The target is an AMP-binding enzyme C-terminal domain-containing protein from Botrytis.

Target sequence: MERIIAAHPEVAAVLFVGTRRPKGALLVELRNRSEDKDVFLESLWPLVEEENKPVPYIARITRYMILITDEAIPMARSVKGTIERRGTVRLYEQKLDVLSAVHA

Starting binder: SEEEKKERKIKKVKKLIKIVKFMKKLLDEGVDWKEIIAYLLNYINPEGPYAEAFKVLKKAAEKAQKDPDNKKVVKKALNKIEKVLKKLLKELEQ

Structure prediction before any mutation:
């Protein structure tokens, strides 16, 4: 899932967050910070639908599981440039908590 | 310049007010309240000028999940968010 979504031309990074939550969230960072979020989401959704086809219904990604990062708050990265999962989750914890509340 | 920065902030707040009004319409038309809240998370940040609006949104999500009248809970929250944003707009335009 993450590899194919990360292949989208406008995606700089993607992180699937949810191993300890009732339902996951897809956190997406855009390469172009000025990109219209609505235009991006519309372009992303066909790829997500294709990735969902072989996935059992309960494990599929829905539209309200997708969160685009704030352009001022990039994902946390190590000195090597790899995404730091825990640091990124901490930066977006308040938004992720709201998503957990709506998924329950 | 500072005038340009102020005008950009005003435009952003005006756009967000329009989005909130549209979300109220979608909610009335039967769009799932969960989609409404999730969509607004892309525009309302917990830090900065929208912190008060974010608190309203967060409380609404937590309450709506537990309340069978979740549409009413979310509708009240959207009305309050609109009021908060209009107050912010008035302050920016002074």
């Amino acid at each position: 899932m993450e590899r194919i979504i990360a292949a989208h031309p406008e995606v700089a990074a993607v992180l699937f967050v949810g191993t300890r939550r009732p339902k996951g969230a897809l956190l997406v960072e855009l390469r172009n910070r000025s990109e219209d979020k609505d235009v991006f989401l519309e372009s992303l959704w066909p790829l997500v639908e294709e990735e969902n086809k072989p996935v059992p219904y309960i494990a599929r990604i829905t539209r309200y599981m997708i969160l685009i990062t704030d352009e001022a708050i990039p994902m946390a990265r190590s000195v090597k440039g790899t995404i730091e999962r825990r640091g990124t989750v901490r930066l977006y914890e308040q938004k992720l908590d709201v998503l957990s509340a709506v998924h329950a | 310049s500072e005038e340009e920065k102020k005008e950009r902030k005003i435009k952003k707040v005006k756009k967000l007010i329009k989005i909130v009004k549209f979300m109220k319409k979608l909610l009335d038309e039967g769009v799932d309240w969960k989609e409404i809240i999730a969509y607004l998370l892309n525009y309302i940040n917990p830090e900065g000028p929208y912190a008060e609006a974010f608190k309203v949104l967060k409380k609404a999500a937590e309450k709506a999940q537990k309340d069978p009248d979740n549409k009413k809970v979310v509708k009240k929250a959207l009305n309050k968010i609109e009021k908060v944003l209009k107050k912010l707009l008035k302050e920016l335009e002074q």

Every structure and binding outcome here is a computed prediction, not a measurement.

The first candidate, K34R+A38S, alters the binder's second helix, where Lys34 rests against target Val102 and Ala38 against target Tyr64. The predicted interaction gains strength over the starting design, and both mutations are kept. Arg34 adds a hydrogen bond to the backbone of Val102, and Ser38 adds one to target His103. Each keeps the old packing while supplying a polar link, so either could be responsible.

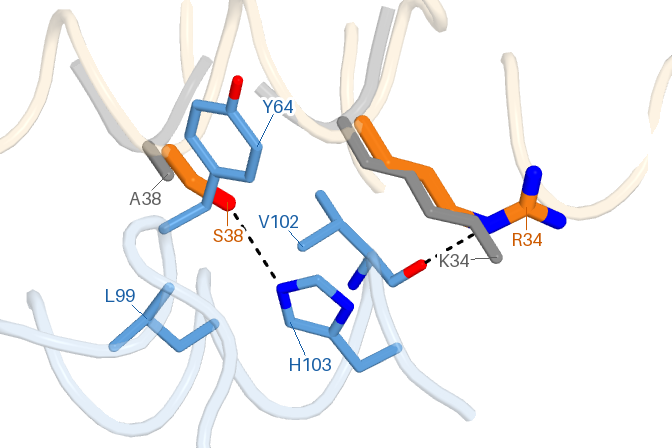
K34R+A38S near target Tyr64, Val102 and His103, with old side chains gray, new ones orange and target residues blue. In every panel, a dashed line is a polar contact in that particular model; the discussion ignores those that don't recur across predictions.

F22R replaces a first-helix phenylalanine that has no regular contact with the target. Judged against the best design so far, the modelled hold is firmer, and Arg22 is carried forward. It makes no lasting contact either, so the gain has no direct explanation, though a positive charge may suit nearby target Asp38.

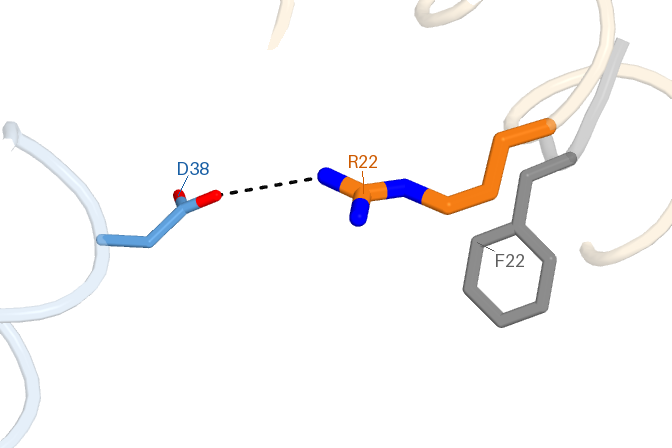
F22R beside target Asp38.

A61R enlarges a third-helix alanine that only grazes target Val98, Ala101 and Val102. All told, this candidate is predicted to bind far more weakly. No reliable bound arrangement emerges, probably because a long, charged side chain cannot fit against this close, nonpolar surface.

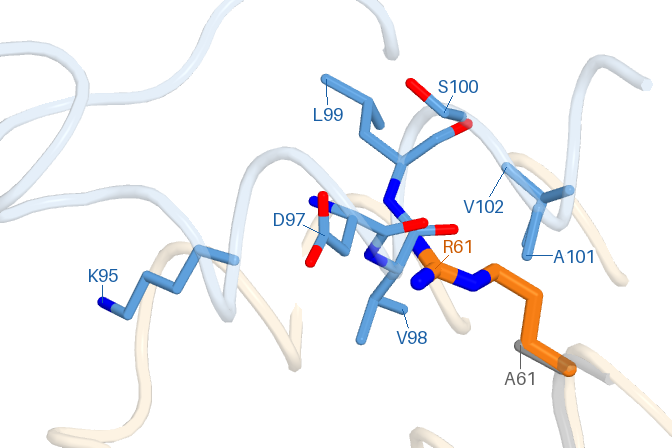
A61R overlaid on the earlier design's pose, near target Val98, Ala101 and Val102.

In Y43T+Q65W, the outgoing Tyr43 leans on target Lys37, while Gln65 touches target Ala104 and hydrogen-bonds to its backbone. With these mutations, binding should weaken greatly. Thr43 falls out of contact, and Trp65 lies against target Ala101, His103 and Ala104 without the hydrogen bond. The added packing apparently fails to compensate, but the two mutations' effects cannot be separated.

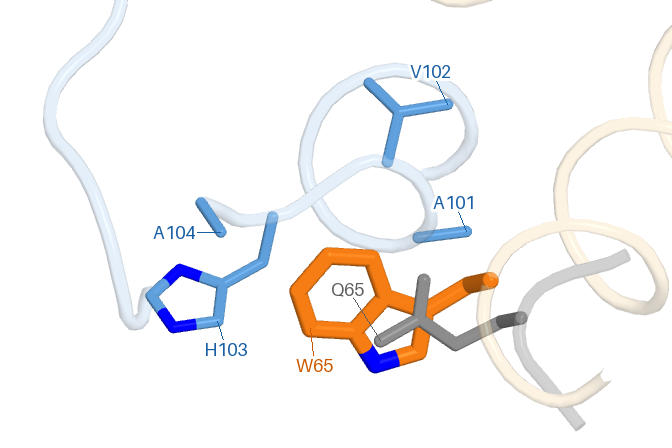
Q65W with target Ala101, Val102, His103 and Ala104.

N42Y+N45Y exchanges two asparagines. Asn42 hydrogen-bonds to the backbone of target Ile68 and, through its own backbone, to target Lys37; Asn45, in the following loop, bonds to target Asp70 and Lys95. The modelled interaction loses a great deal of strength against the best design so far. Tyr42 bonds to the backbone of target Ile66, and Tyr45 reaches target Lys37, Ile68, Asp70, Ile73, Tyr92 and Lys95. Meanwhile, binder Ile37 leaves target Val102 and binder Phe54 leaves target Val98, suggesting that the rings make their contacts by unseating the rest of the binder.

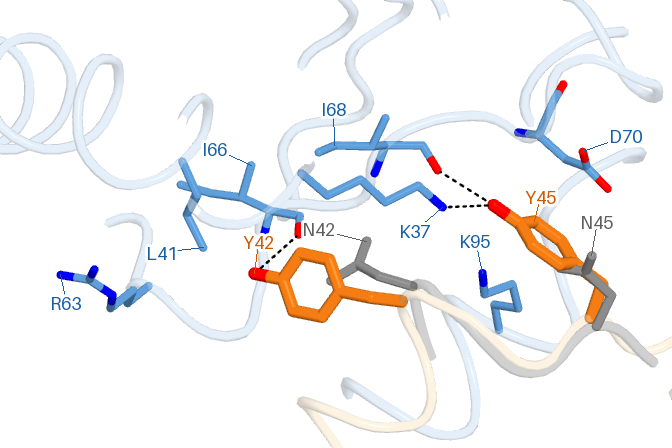
N42Y+N45Y among target Lys37, Ile66, Ile68, Asp70 and Lys95.

F54H changes a third-helix ring that lies across target Gln94, Lys95 and Val98. The predicted hold is much looser, and the binder has no dependable placement. Histidine is smaller and more polar than phenylalanine, and likely makes a poor cover for the valine and the hydrocarbon stems of its neighbours.

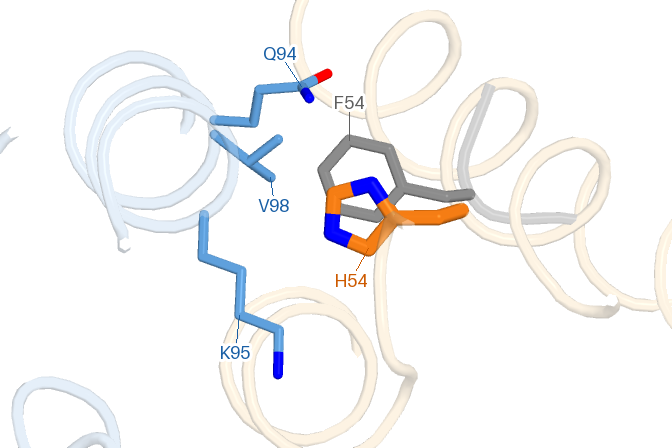
F54H superimposed on the earlier design's pose, with target Gln94, Lys95 and Val98.

W33I+Y43V removes two aromatic side chains, Trp33 from target Val102 and Tyr43 from target Lys37. This candidate is expected to bind more weakly. Ile33 makes no consistent contact, Val43 only brushes Lys37, and binder Ile37 and Phe54 again lose their valine partners. Shorter side chains may lack the necessary reach at either position.

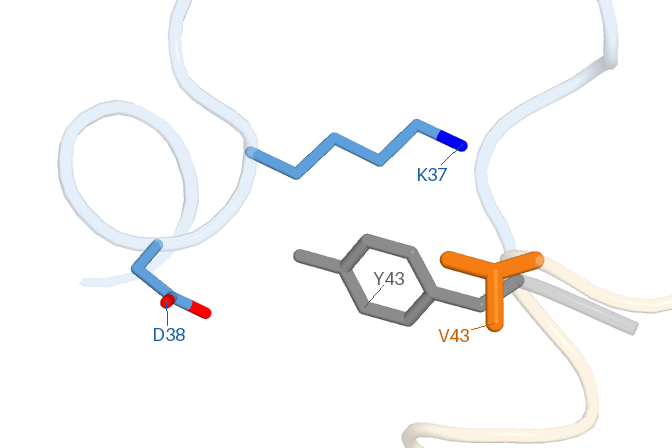
Y43V beside target Lys37 and Asp38.

L41D acts on binder Leu41, which nestles against target Lys95, Val98 and Leu99 and hydrogen-bonds to Lys95 through its backbone. With aspartate there, binding should weaken sharply. The model finds no convincing complex, plausibly because hydrophobic packing is lost and a carboxylate is costly to strip of water.

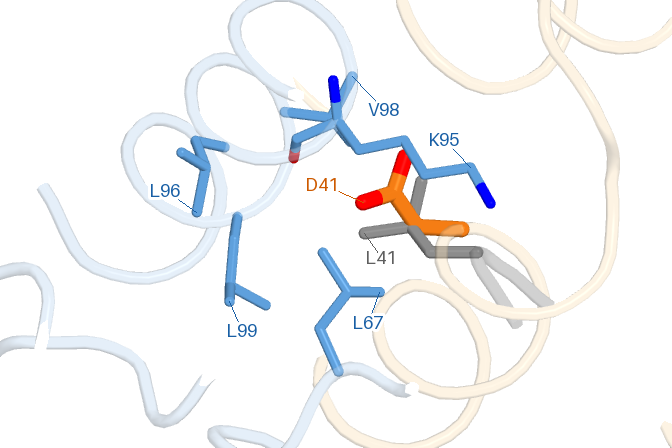
L41D placed on the earlier design's pose, near target Lys95, Val98 and Leu99.

Y43E+N45W replaces the tyrosine resting on target Lys37 and the asparagine bonded to target Asp70 and Lys95. The computed interaction loses strength against the best design so far. Glu43 scarcely meets Lys37 despite its opposite charge, and Trp45 lies against Asp70 and Lys95 without hydrogen-bonding to them. Either loss could account for the decline.

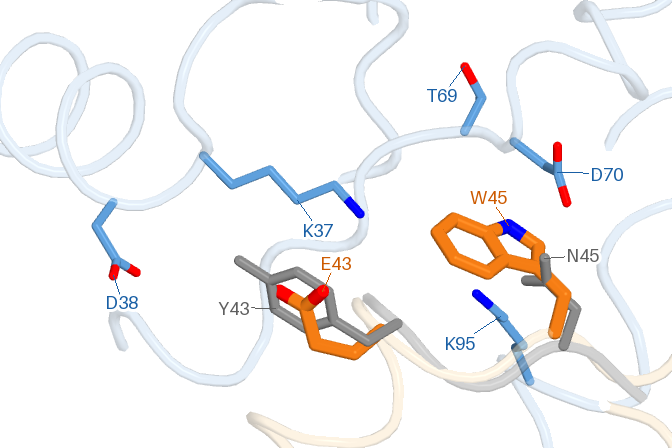
Y43E+N45W with target Lys37, Asp38, Asp70 and Lys95.

L41K puts a positive charge in place of the binder leucine seated on target Lys95, Val98 and Leu99. The modelled hold is far looser, again with no trustworthy bound structure. Since both charges fare badly, the site seems to need a nonpolar side chain.

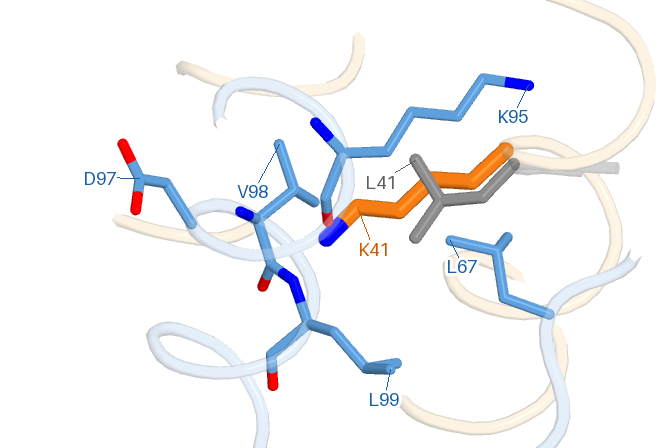
L41K overlaid on the earlier design's pose, near target Lys95, Val98 and Leu99.

R34K+N42M restores lysine where Arg34 meets target Val102 and removes the amide that bonds Asn42 to target Ile68. Overall, predicted binding is about the same. Lys34 touches target Tyr64 and Val102, while Met42 keeps the backbone bond to target Lys37 and settles against that residue and the target's Leu41 and Ile68. Flexible packing may substitute for the lost hydrogen bond, but the candidate is not adopted.

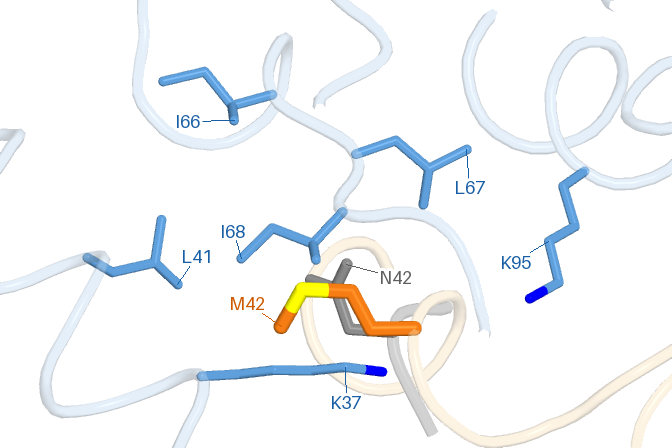
N42M among target Lys37, Leu41, Ile66 and Ile68.

Q65R alters the glutamine that touches and hydrogen-bonds to target Ala104. Binding should persist essentially unchanged. Arg65 bonds to the backbone of target Ala101 instead, which looks like an even trade at the edge of the interface.

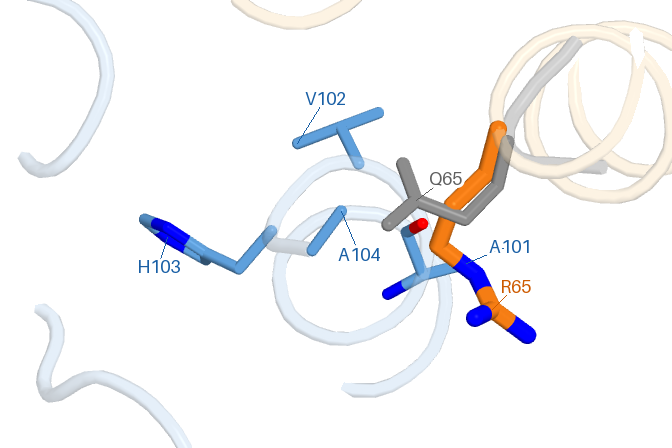
Q65R near target Ala101 and Ala104.

K12H+W33L changes a first-helix lysine that skims target Glu71 and the tryptophan on target Val102. The predicted interaction roughly keeps the strength of the best design so far. His12 has no stable contact and Leu33 only grazes Val102. The large ring thus appears dispensable, which casts suspicion on Y43V in the earlier pair, although isoleucine and leucine need not behave alike.

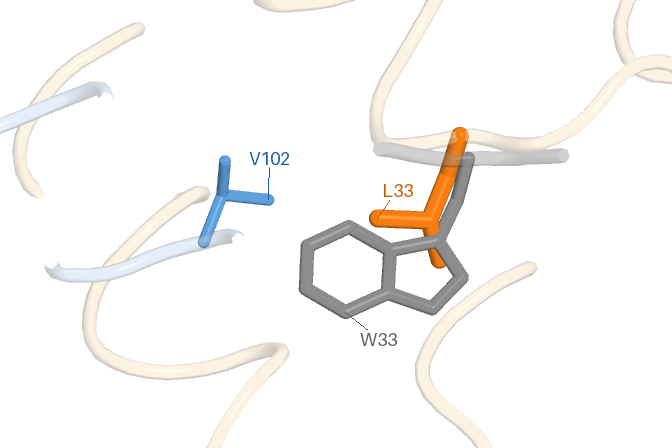
W33L beside target Val102.

A61V+Q65K involves the alanine just reaching target Val98, Ala101 and Val102, and the glutamine bonded to target Ala104. The modelled hold is neither clearly firmer nor looser. Val61 presses on Ala101 and Val102, Lys65 bonds to the backbone of Ala101, and binder Trp33 loses Val102. Position 61 seems to have room for modest nonpolar growth, without evident benefit.

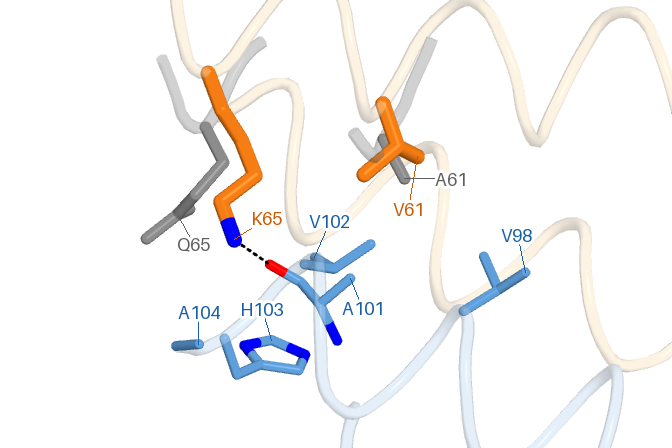
A61V+Q65K with target Val98, Ala101, Val102 and Ala104.

N42Y alone replaces the asparagine linked to target Lys37 and Ile68. This candidate is predicted to bind more weakly. Tyr42 contacts the target's Lys37, Leu41, Leu67 and Ile68 and bonds to the backbone of Ile66, but both original hydrogen bonds disappear. A rigid ring may fit less readily than methionine. The drop is smaller than with N42Y+N45Y, implying that Tyr45 adds a penalty in that pair.

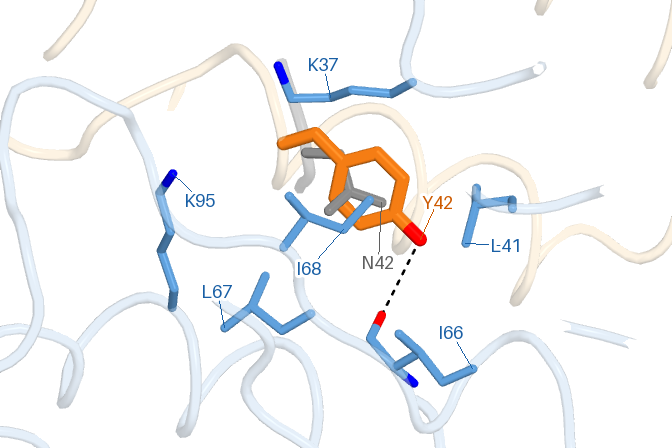
N42Y among target Lys37, Leu41, Ile66, Leu67 and Ile68.

N42G+F54W removes the side chain bonded to target Ile68 and enlarges the ring on target Gln94, Lys95 and Val98. Binding should stay much as it is. Gly42 retains the backbone bond to target Lys37, and Trp54 covers the same three residues as phenylalanine. Each mutation may be tolerated, or one may offset the other.

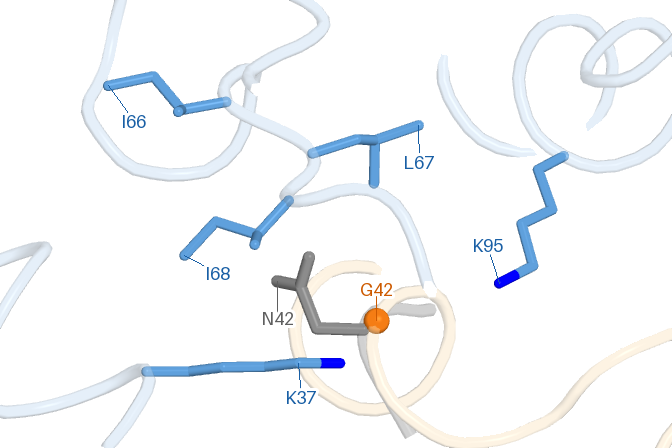
N42G with target Lys37, Ile66, Leu67 and Ile68.

Y39R+A61G changes Tyr39, which touches and hydrogen-bonds to target Asp38, and the alanine grazing target Val98, Ala101 and Val102. The predicted interaction gains greatly over the best design so far, and both mutations are kept. Arg39 forms salt bridges with target Asp38 and Glu42, despite lying near target Arg63. Binder Glu35 now pairs with Arg63, though it also approaches Glu42. This charge network is an appealing explanation, but Gly61, which just brushes Val102, may also help by letting the helices sit closer.

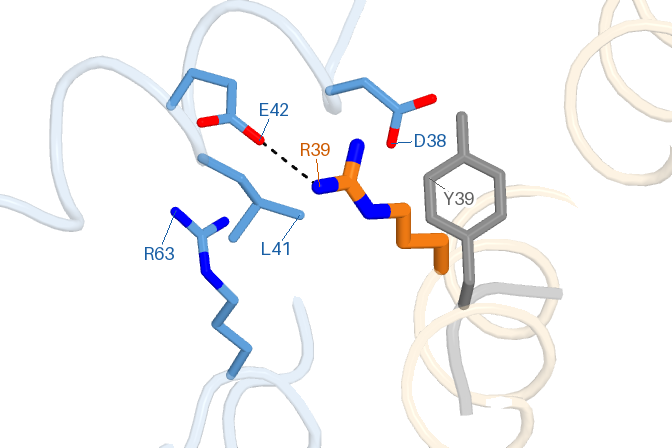
Y39R with target Asp38, Glu42 and Arg63.

M23N replaces a first-helix methionine at the fringe of target Asp38. The modelled hold is firmer, and Asn23 is retained. It has equally little contact, but binder Arg39 now also packs against Asp38 and binder Tyr43 hydrogen-bonds to it. The smaller, polar residue may help indirectly by letting these neighbours settle around the aspartate.

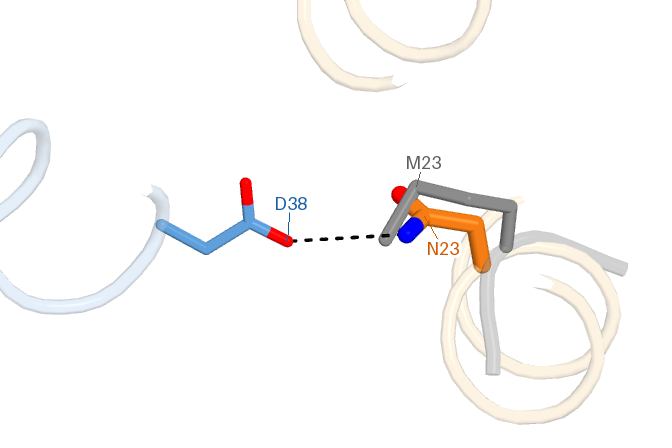
M23N beside target Asp38.

N42L replaces the asparagine that bonds to target Lys37 and Ile68 and now also rests against Ile68. On balance, the candidate is expected to bind more weakly. Leu42 keeps the backbone bond and touches the target's Lys37, Leu41 and Leu67, but lets go of Ile68. Binder Glu35 loses its salt bridge, Ser38 its bond to target Ile66, and Arg22 its packing on target Asp38. Branched bulk may shift the helix in a way that flexible methionine and tiny glycine avoid.

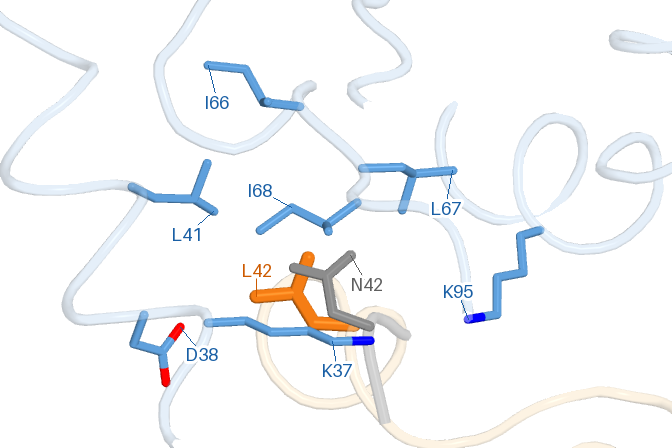
N42L among target Lys37, Leu41, Leu67 and Ile68.

The best design overall carries F22R+M23N+K34R+A38S+Y39R+A61G and is predicted to bind far more strongly than the starting binder, with a confidently modelled interface.

Final binder: SEEEKKERKIKKVKKLIKIVKRNKKLLDEGVDWREIISRLLNYINPEGPYAEAFKVLKKAGEKAQKDPDNKKVVKKALNKIEKVLKKLLKELEQ

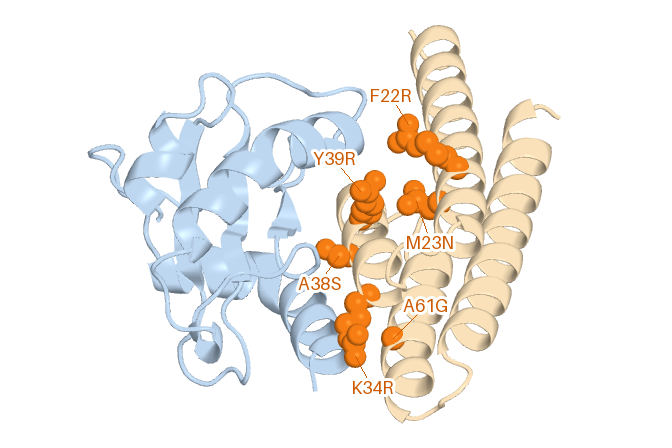
The final complex, with the target pale blue, the binder pale orange and side chains that differ from the start as orange spheres.

The predictions favor a hydrophobic anchor on the target helix bearing Lys95, Val98, Leu99 and Val102. The binder needs a nonpolar residue such as leucine at 41 and a large hydrophobic ring at 54, supported by Ile37 on Val102. Position 61 is best kept small. Charges at 41, histidine at 54 and arginine at 61 are the clearest things to avoid.

They also favor positive charge facing the target's acidic patch. In the final model, binder Arg39 pairs with target Asp38 and Glu42, Arg22 with Asp36 and Asp38, and Lys15 with Glu35, while the binder's own Glu35 meets target Arg63. Asparagine is preferred to methionine at nearby binder position 23.

Between these regions, the models favor compact hydrogen-bonding side chains on the binder: Ser38 for the backbone of target Tyr64 and Ile66, Asn42 for that of Ile68, and Asn45 for Asp70 and Lys95. Tyrosine and leucine are unfavorable at 42. Every candidate that replaces Tyr43 or puts a ring at 45 is predicted to weaken, although each also carries a second mutation. Binder positions 33, 34 and 65 allow some variation, and extra contacts from bulky side chains are no guarantee of stronger predicted binding.